Researcher: The target is the bacterial glycine cleavage system H protein: MAVPNELKYSKEHEWVKVEGNVATIGITEYAQSELGDIVFVELPETDDEINEGDTFGSVESVKTVSELYAPISGKVVEVNEELEDSPEFVNESPYEKAWMVKVEISDESQLEALLTAEKYSEMIGE

The starting binder is a nanobody: QVQLVESGGGLVQPGRSLRLSCAASGYKKRIGRMAWYRQAPGKQRELVASITYRGITIYADSVKGRFTISRDNGKNTVYLQMNSLKPEDTAVYYCNVGARKYWGQGTQVTVSS

Where does it sit?

Modeller: Along a largely acidic surface, with both chains numbered sequentially rather than by an antibody scheme. In CDR1, K29 and R30 form salt bridges with target E81 and D85, and the R33 backbone hydrogen-bonds to target E42. CDR2 gathers around target E60, its Y53 joining R30 against target F40. CDR3 reaches target E45 and D48. All structures and binding outcomes here are computed, and none is confirmed by measurement.

Researcher: Each step changes the best design so far, the incumbent. If I drop Y102K, do I miss a better binder?

Modeller: Yes, it is predicted to bind better and becomes the incumbent. This CDR3 tyrosine loses its hydrogen bond to target E45, and lysine finds no lasting partner. The gain may come from a shifted pose, in which the binder's G32 and A99 backbones bond to target E42.

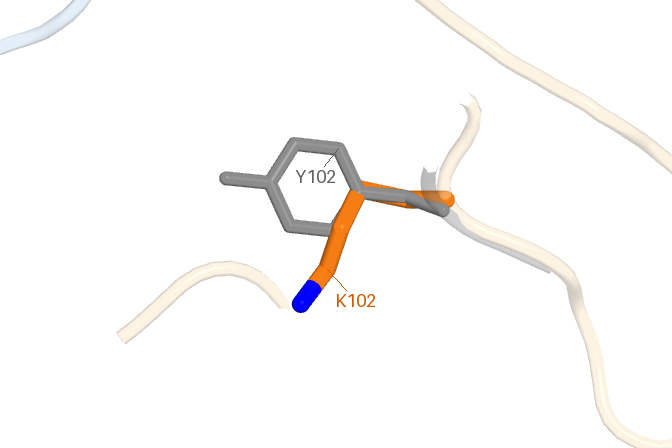
Y102K with the old binder laid onto the new pose; old side chains are gray, new ones orange, and target residues, where drawn, blue. In every panel, a dashed line is a polar contact in that particular model; the description keeps to bonds found in a majority of the models.

Researcher: Rank A99L against the incumbent. Which binds more strongly?

Modeller: The incumbent, by prediction. In CDR3, leucine spreads over target E42, L43, P44, F56 and G57, but alanine's backbone hydrogen bonds to target E42 and T55 disappear. In this setting, the added packing apparently doesn't repay the losses.

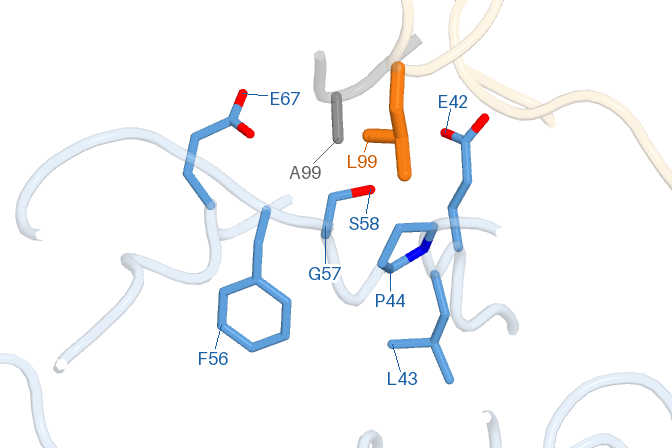
A99L beside target E42, L43, P44, F56 and G57.

Researcher: Is G98L a gain or a loss?

Modeller: A large predicted loss. The CDR3 leucine only grazes target E67, while its neighbour A99 loses its backbone bonds to target E42 and T55. Glycine may permit a loop shape that leucine resists.

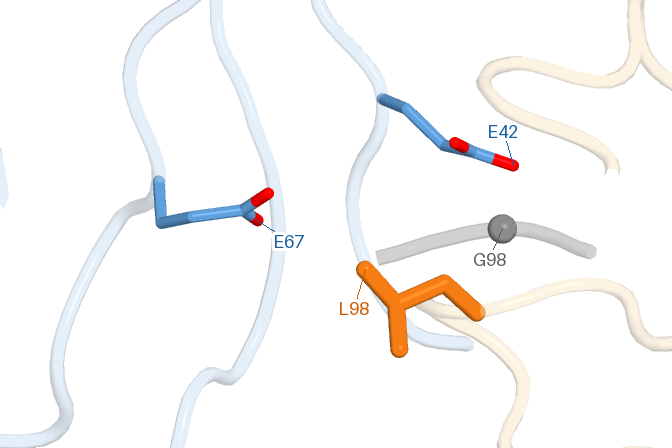
G98L with target E42 and E67.

Researcher: Would dropping G32S with A99G mean missing a better binder?

Modeller: No, predicted binding falls steeply. Both original residues bond to target E42 through their backbones, and the variant cannot be placed reliably. Crowding in CDR1 or extra flexibility in CDR3 could be responsible.

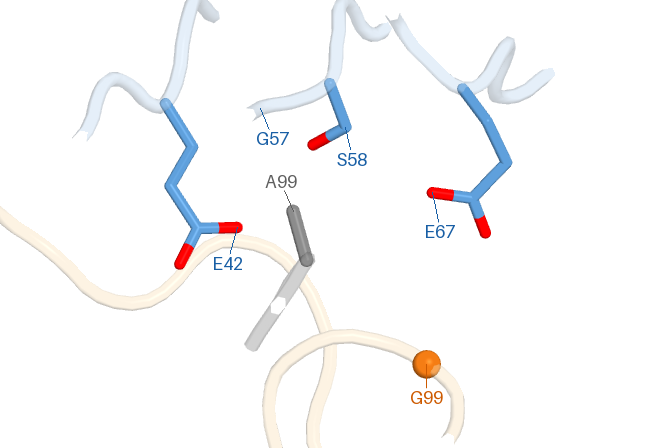
A99G laid onto the earlier pose, near target E42, G57, S58 and E67.

Researcher: Which is stronger, the incumbent or G32L with R54A and K101I?

Modeller: The incumbent, by a wide computed margin. The changes add bulk where binder G32 meets target E42, shorten the arginine lying against target V39, and remove the charge paired with target E67. No dependable pose emerges, and no single change can be blamed.

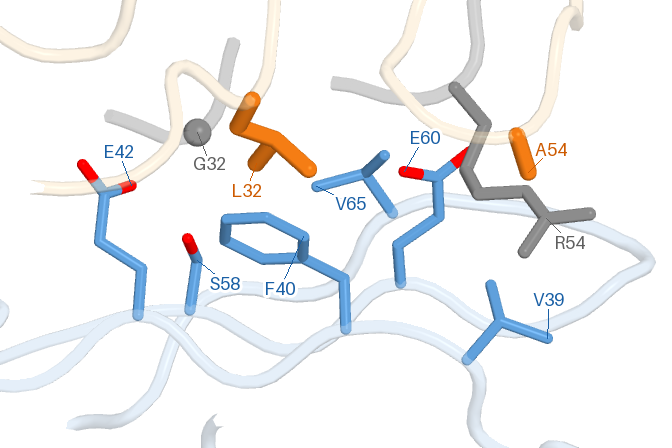
G32L and R54A near target V39, F40, E42 and E60.

Researcher: Does T52V help or hurt?

Modeller: Neither; it is a predicted wash, so threonine stays. Both similarly sized side chains rest against target V65 from CDR2. Valine adds contact with target E60, to no evident benefit.

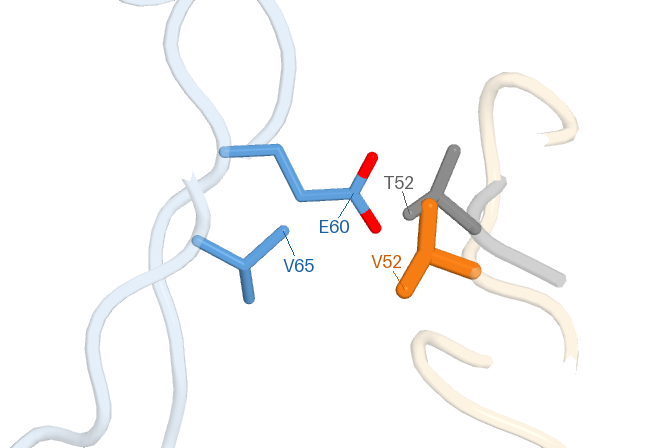
T52V with target E60 and V65.

Researcher: I'm tempted to drop the combination Y27G, R33K and R54W. Would I miss anything?

Modeller: No, modelled binding declines. Binder positions 27 and 33 make little contact before or after. Tryptophan keeps arginine's contact with target V39 and adds hydrogen bonds there and at target E60, but binder A99 loses its backbone bonds. Disturbance in CDR3 may outweigh the gains in CDR2.

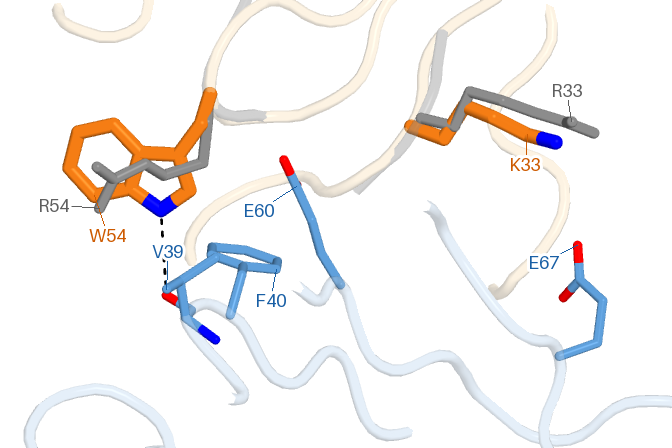
R54W and R33K with target V39, F40, E60 and E67.

Researcher: How does K29R with R54V rank against the incumbent?

Modeller: They look equivalent in the prediction, so neither change is kept. Arginine retains the salt bridge to target E81 and adds one to E45. Valine trades contact with target V39 for a backbone bond to E60. Binder R100 loses its hold on target E49 and F56, perhaps cancelling the benefit.

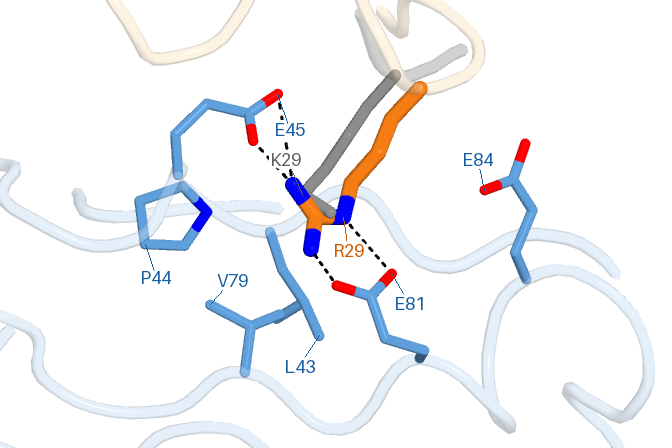
K29R among target P44, E45, V79 and E81.

Researcher: Is I31F with Y53R a gain or a loss?

Modeller: A heavy predicted loss, with no trustworthy pose. Beforehand, binder I31 only brushes target F40 and E42, while Y53 lies against that same F40. Either added bulk in CDR1 or the missing CDR2 ring could matter.

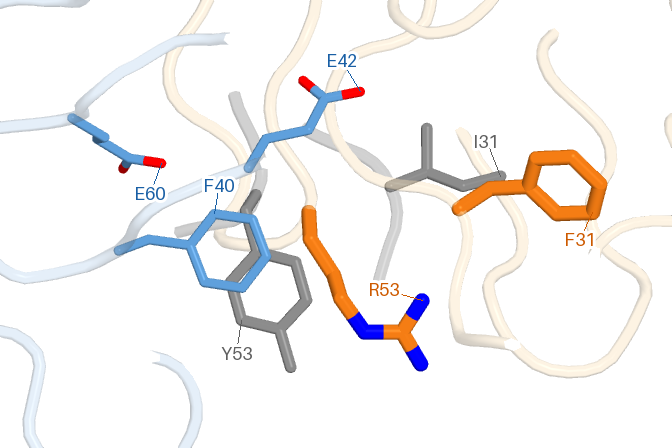
Y53R and I31F near target F40, E42 and E60.

Researcher: Would I miss a better binder by skipping I31V alone?

Modeller: No, expected binding drops sharply, and the pose is again uncertain. Isoleucine's faint target contacts don't explain why one methyl group matters so much. It may support the shape of CDR1.

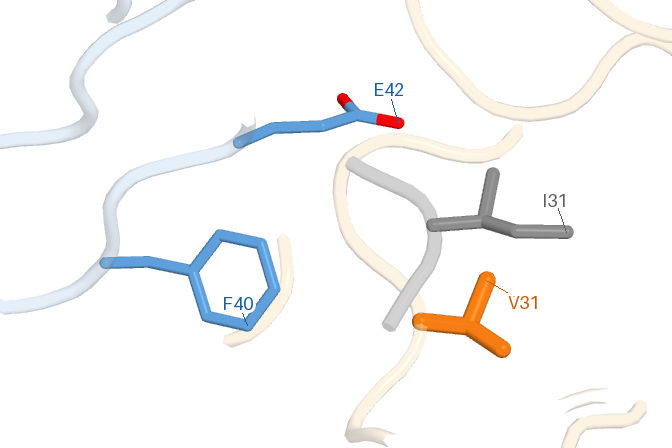
I31V with target F40 and E42.

Researcher: Rank R30K with A99L against the incumbent.

Modeller: The incumbent is predicted to be stronger. Leucine again exchanges backbone bonds for packing. Lysine stays against target F40 and E84 but lacks arginine's salt bridges to target E84 and D85. Since A99L also loses alone, the cost of R30K is unclear.

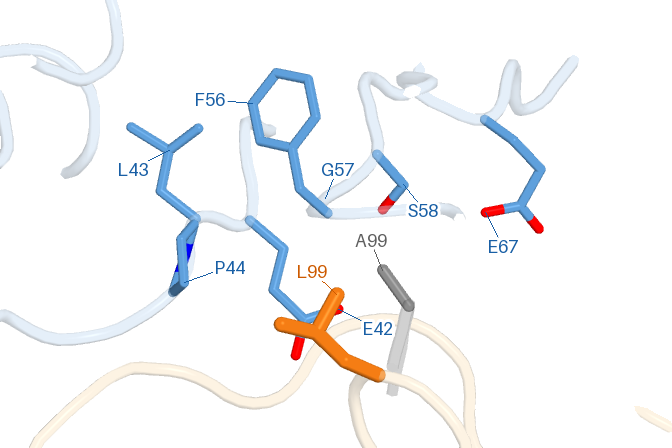
A99L near target E42, L43, P44, F56 and G57.

Researcher: What about K29R, R54V and A99L together, gain or loss?

Modeller: A predicted gain, and all three carry forward. R29 bridges target E45 and E81 and now bonds to the target's P44 backbone. V54 both bonds to and rests against target E60, while L99 covers target E42 through P44. Neither the pair nor the leucine helps separately, so they seem to cooperate, perhaps because R29 and L99 grip the same stretch.

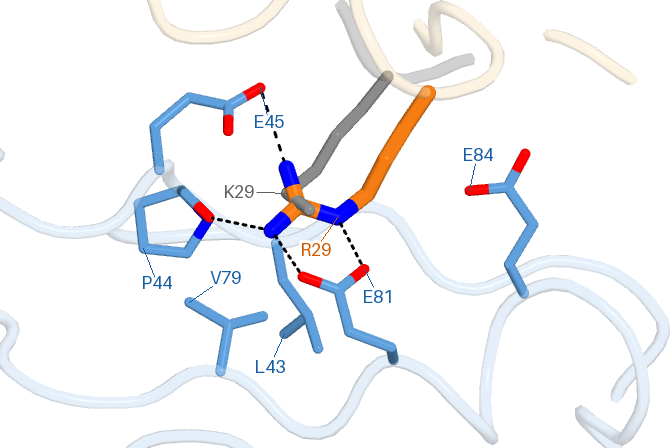
K29R with target L43, P44, E45, V79, E81 and E84.

Researcher: Can I drop K28H with V54R without missing an improvement?

Modeller: You can; computed binding is far weaker. Histidine in CDR1 largely gives up lysine's contact with target E45, along with a dependable positive charge. Arginine regains target V39, but binder I56 loses target K63. The two effects can't be separated.

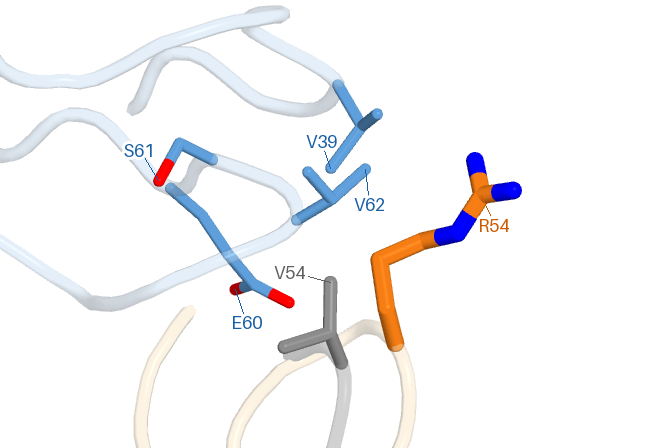
V54R beside target V39, E60, S61 and V62.

Researcher: Which binds more strongly, K28Y with Y53R or the incumbent?

Modeller: The incumbent, as modelled. Y28 scarcely reaches target E45, whereas R53 preserves tyrosine's contacts with target F40 and E60. This step and the previous one both remove binder K28, suggesting, without isolating it, that its charge is useful.

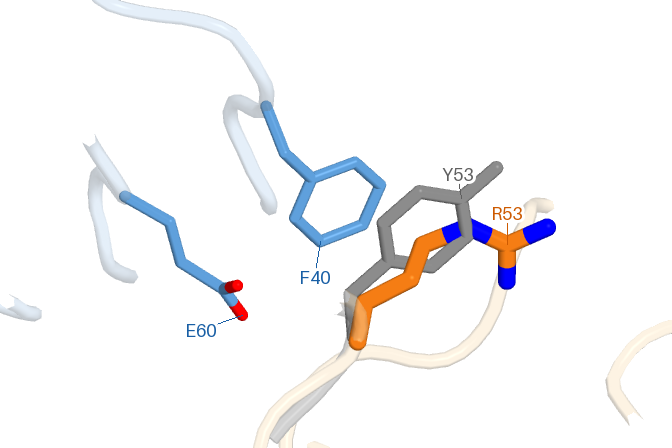
Y53R with target F40 and E60.

Researcher: Does G32I strengthen or weaken binding?

Modeller: It greatly weakens predicted binding and leaves no credible pose. Glycine puts its backbone against target E42, where a side chain may not fit. That agrees with the serine and leucine variants, though those carry other changes.

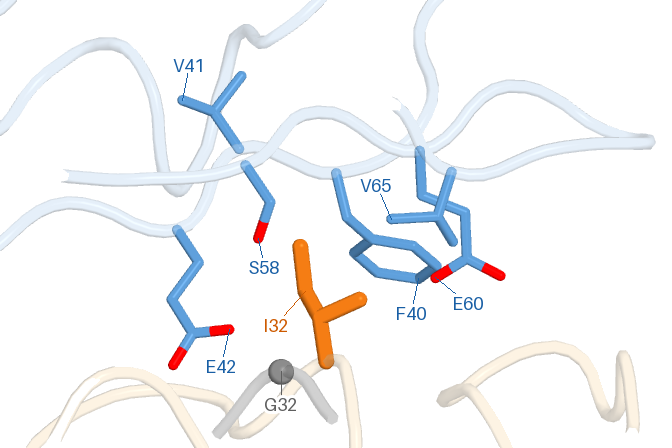
G32I near target F40, V41, E42 and S58.

Researcher: Suppose I drop T52S with K102Y. Do I miss a better binder?

Modeller: Yes, a far better one by prediction, and it becomes the incumbent. Serine keeps the hydrogen bond to target E60 while shedding contact with V65. The restored tyrosine bonds to and lies against target E45, where lysine has no steady partner. The backbone bond to target E42 also passes from binder G32 to R33. Neither change earns sole credit, and since removing this tyrosine helps in the first step, its value may depend on its surroundings.

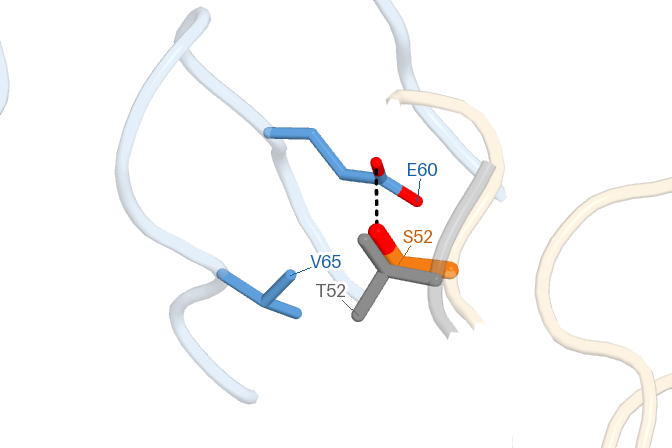
T52S with target E60 and V65.

Researcher: Rank the combination Y27N, R33K and Y53L against that incumbent.

Modeller: The incumbent is predicted to be much stronger. Binder position 27 loses only marginal contacts, and L53 retains tyrosine's. K33 swaps the backbone bond to target E42 for a salt bridge to E67, and binder R29 lets go of target L43, P44 and E81 while gaining D85. A displaced CDR1 is a plausible cause.

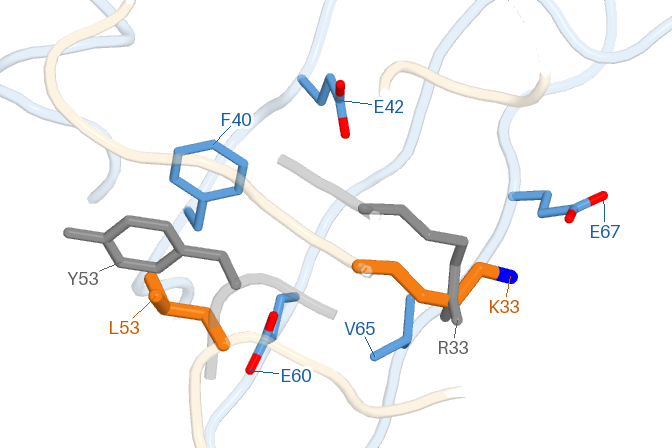
Y53L and R33K with target F40, E42, E60 and E67.

Researcher: Is G98F a gain or a loss, in your view?

Modeller: A predicted loss. Glycine hardly meets the target, and the ring finds no stable contact either, while binder L99 comes away from target L43 and P44. As with G98L, bulk here seems to unsettle the next residue.

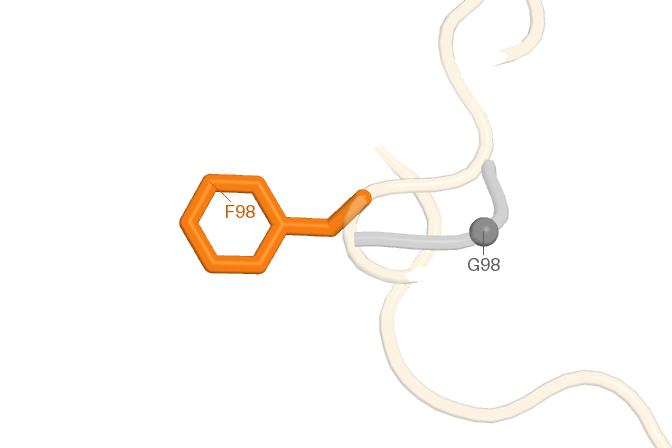
G98F, with the old binder laid onto the new pose.

Researcher: Would leaving out I56R cost me a better binder?

Modeller: No, modelled binding declines. This CDR2 isoleucine lies along target K63, T64 and V65. Arginine keeps the latter two contacts but replaces packing on K63 with a bond to its backbone. A positive charge near that lysine may be unwelcome.

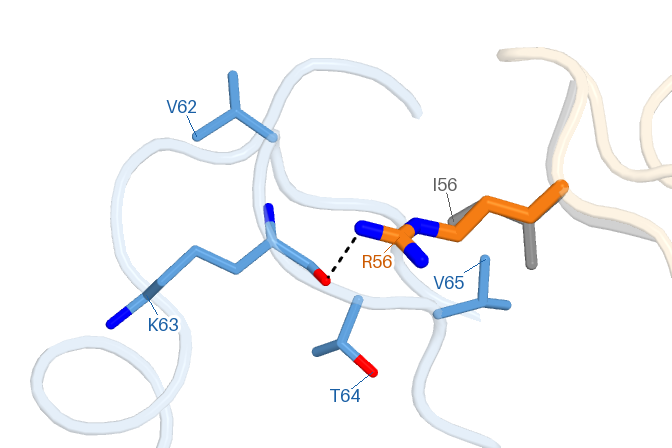
I56R beside target V62, K63, T64 and V65.

Researcher: Which design comes out best overall?

Modeller: The one carrying K29R, T52S, R54V and A99L, with Y102 restored. It has a confidently modelled interface and is predicted to bind far better than the start: QVQLVESGGGLVQPGRSLRLSCAASGYKRRIGRMAWYRQAPGKQRELVASISYVGITIYADSVKGRFTISRDNGKNTVYLQMNSLKPEDTAVYYCNVGLRKYWGQGTQVTVSS

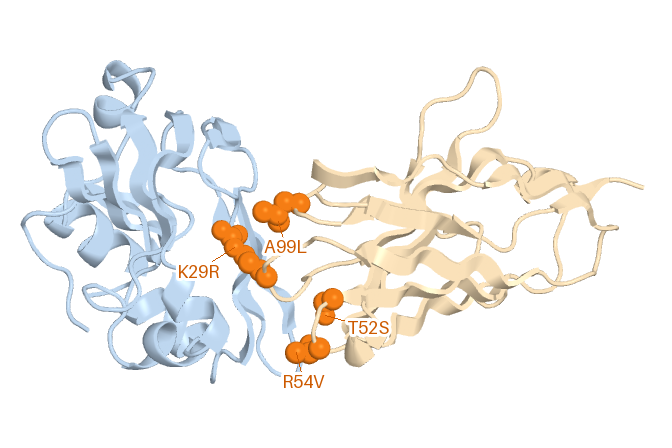
The final complex, with the target pale blue, the binder pale orange, and side chains that differ from the start as orange spheres.

Researcher: So what does this target want from a binder?

Modeller: The predictions favor well-placed positive charges: binder R29 at target E81, R30 at target E84 and D85, and K101 at target E45 and D48. They also favor hydrogen bonds from the binder's backbone to target E42 and E60, with a small hydroxyl side chain, S52, also meeting that E60.

Nonpolar and aromatic side chains complete the fit: Y53 on target F40, V54 on target E60 and V62, I56 along target K63 to V65, and Y102 on target E45. L99 covers target E42 to P44, but is favored only alongside R29 and V54.

The predictions argue for keeping the binder's G32, G98 and I31, and probably K28. Avoid bulk at those glycines and arginine at binder position 56, and judge changes in combination, since one that loses alone can help in company.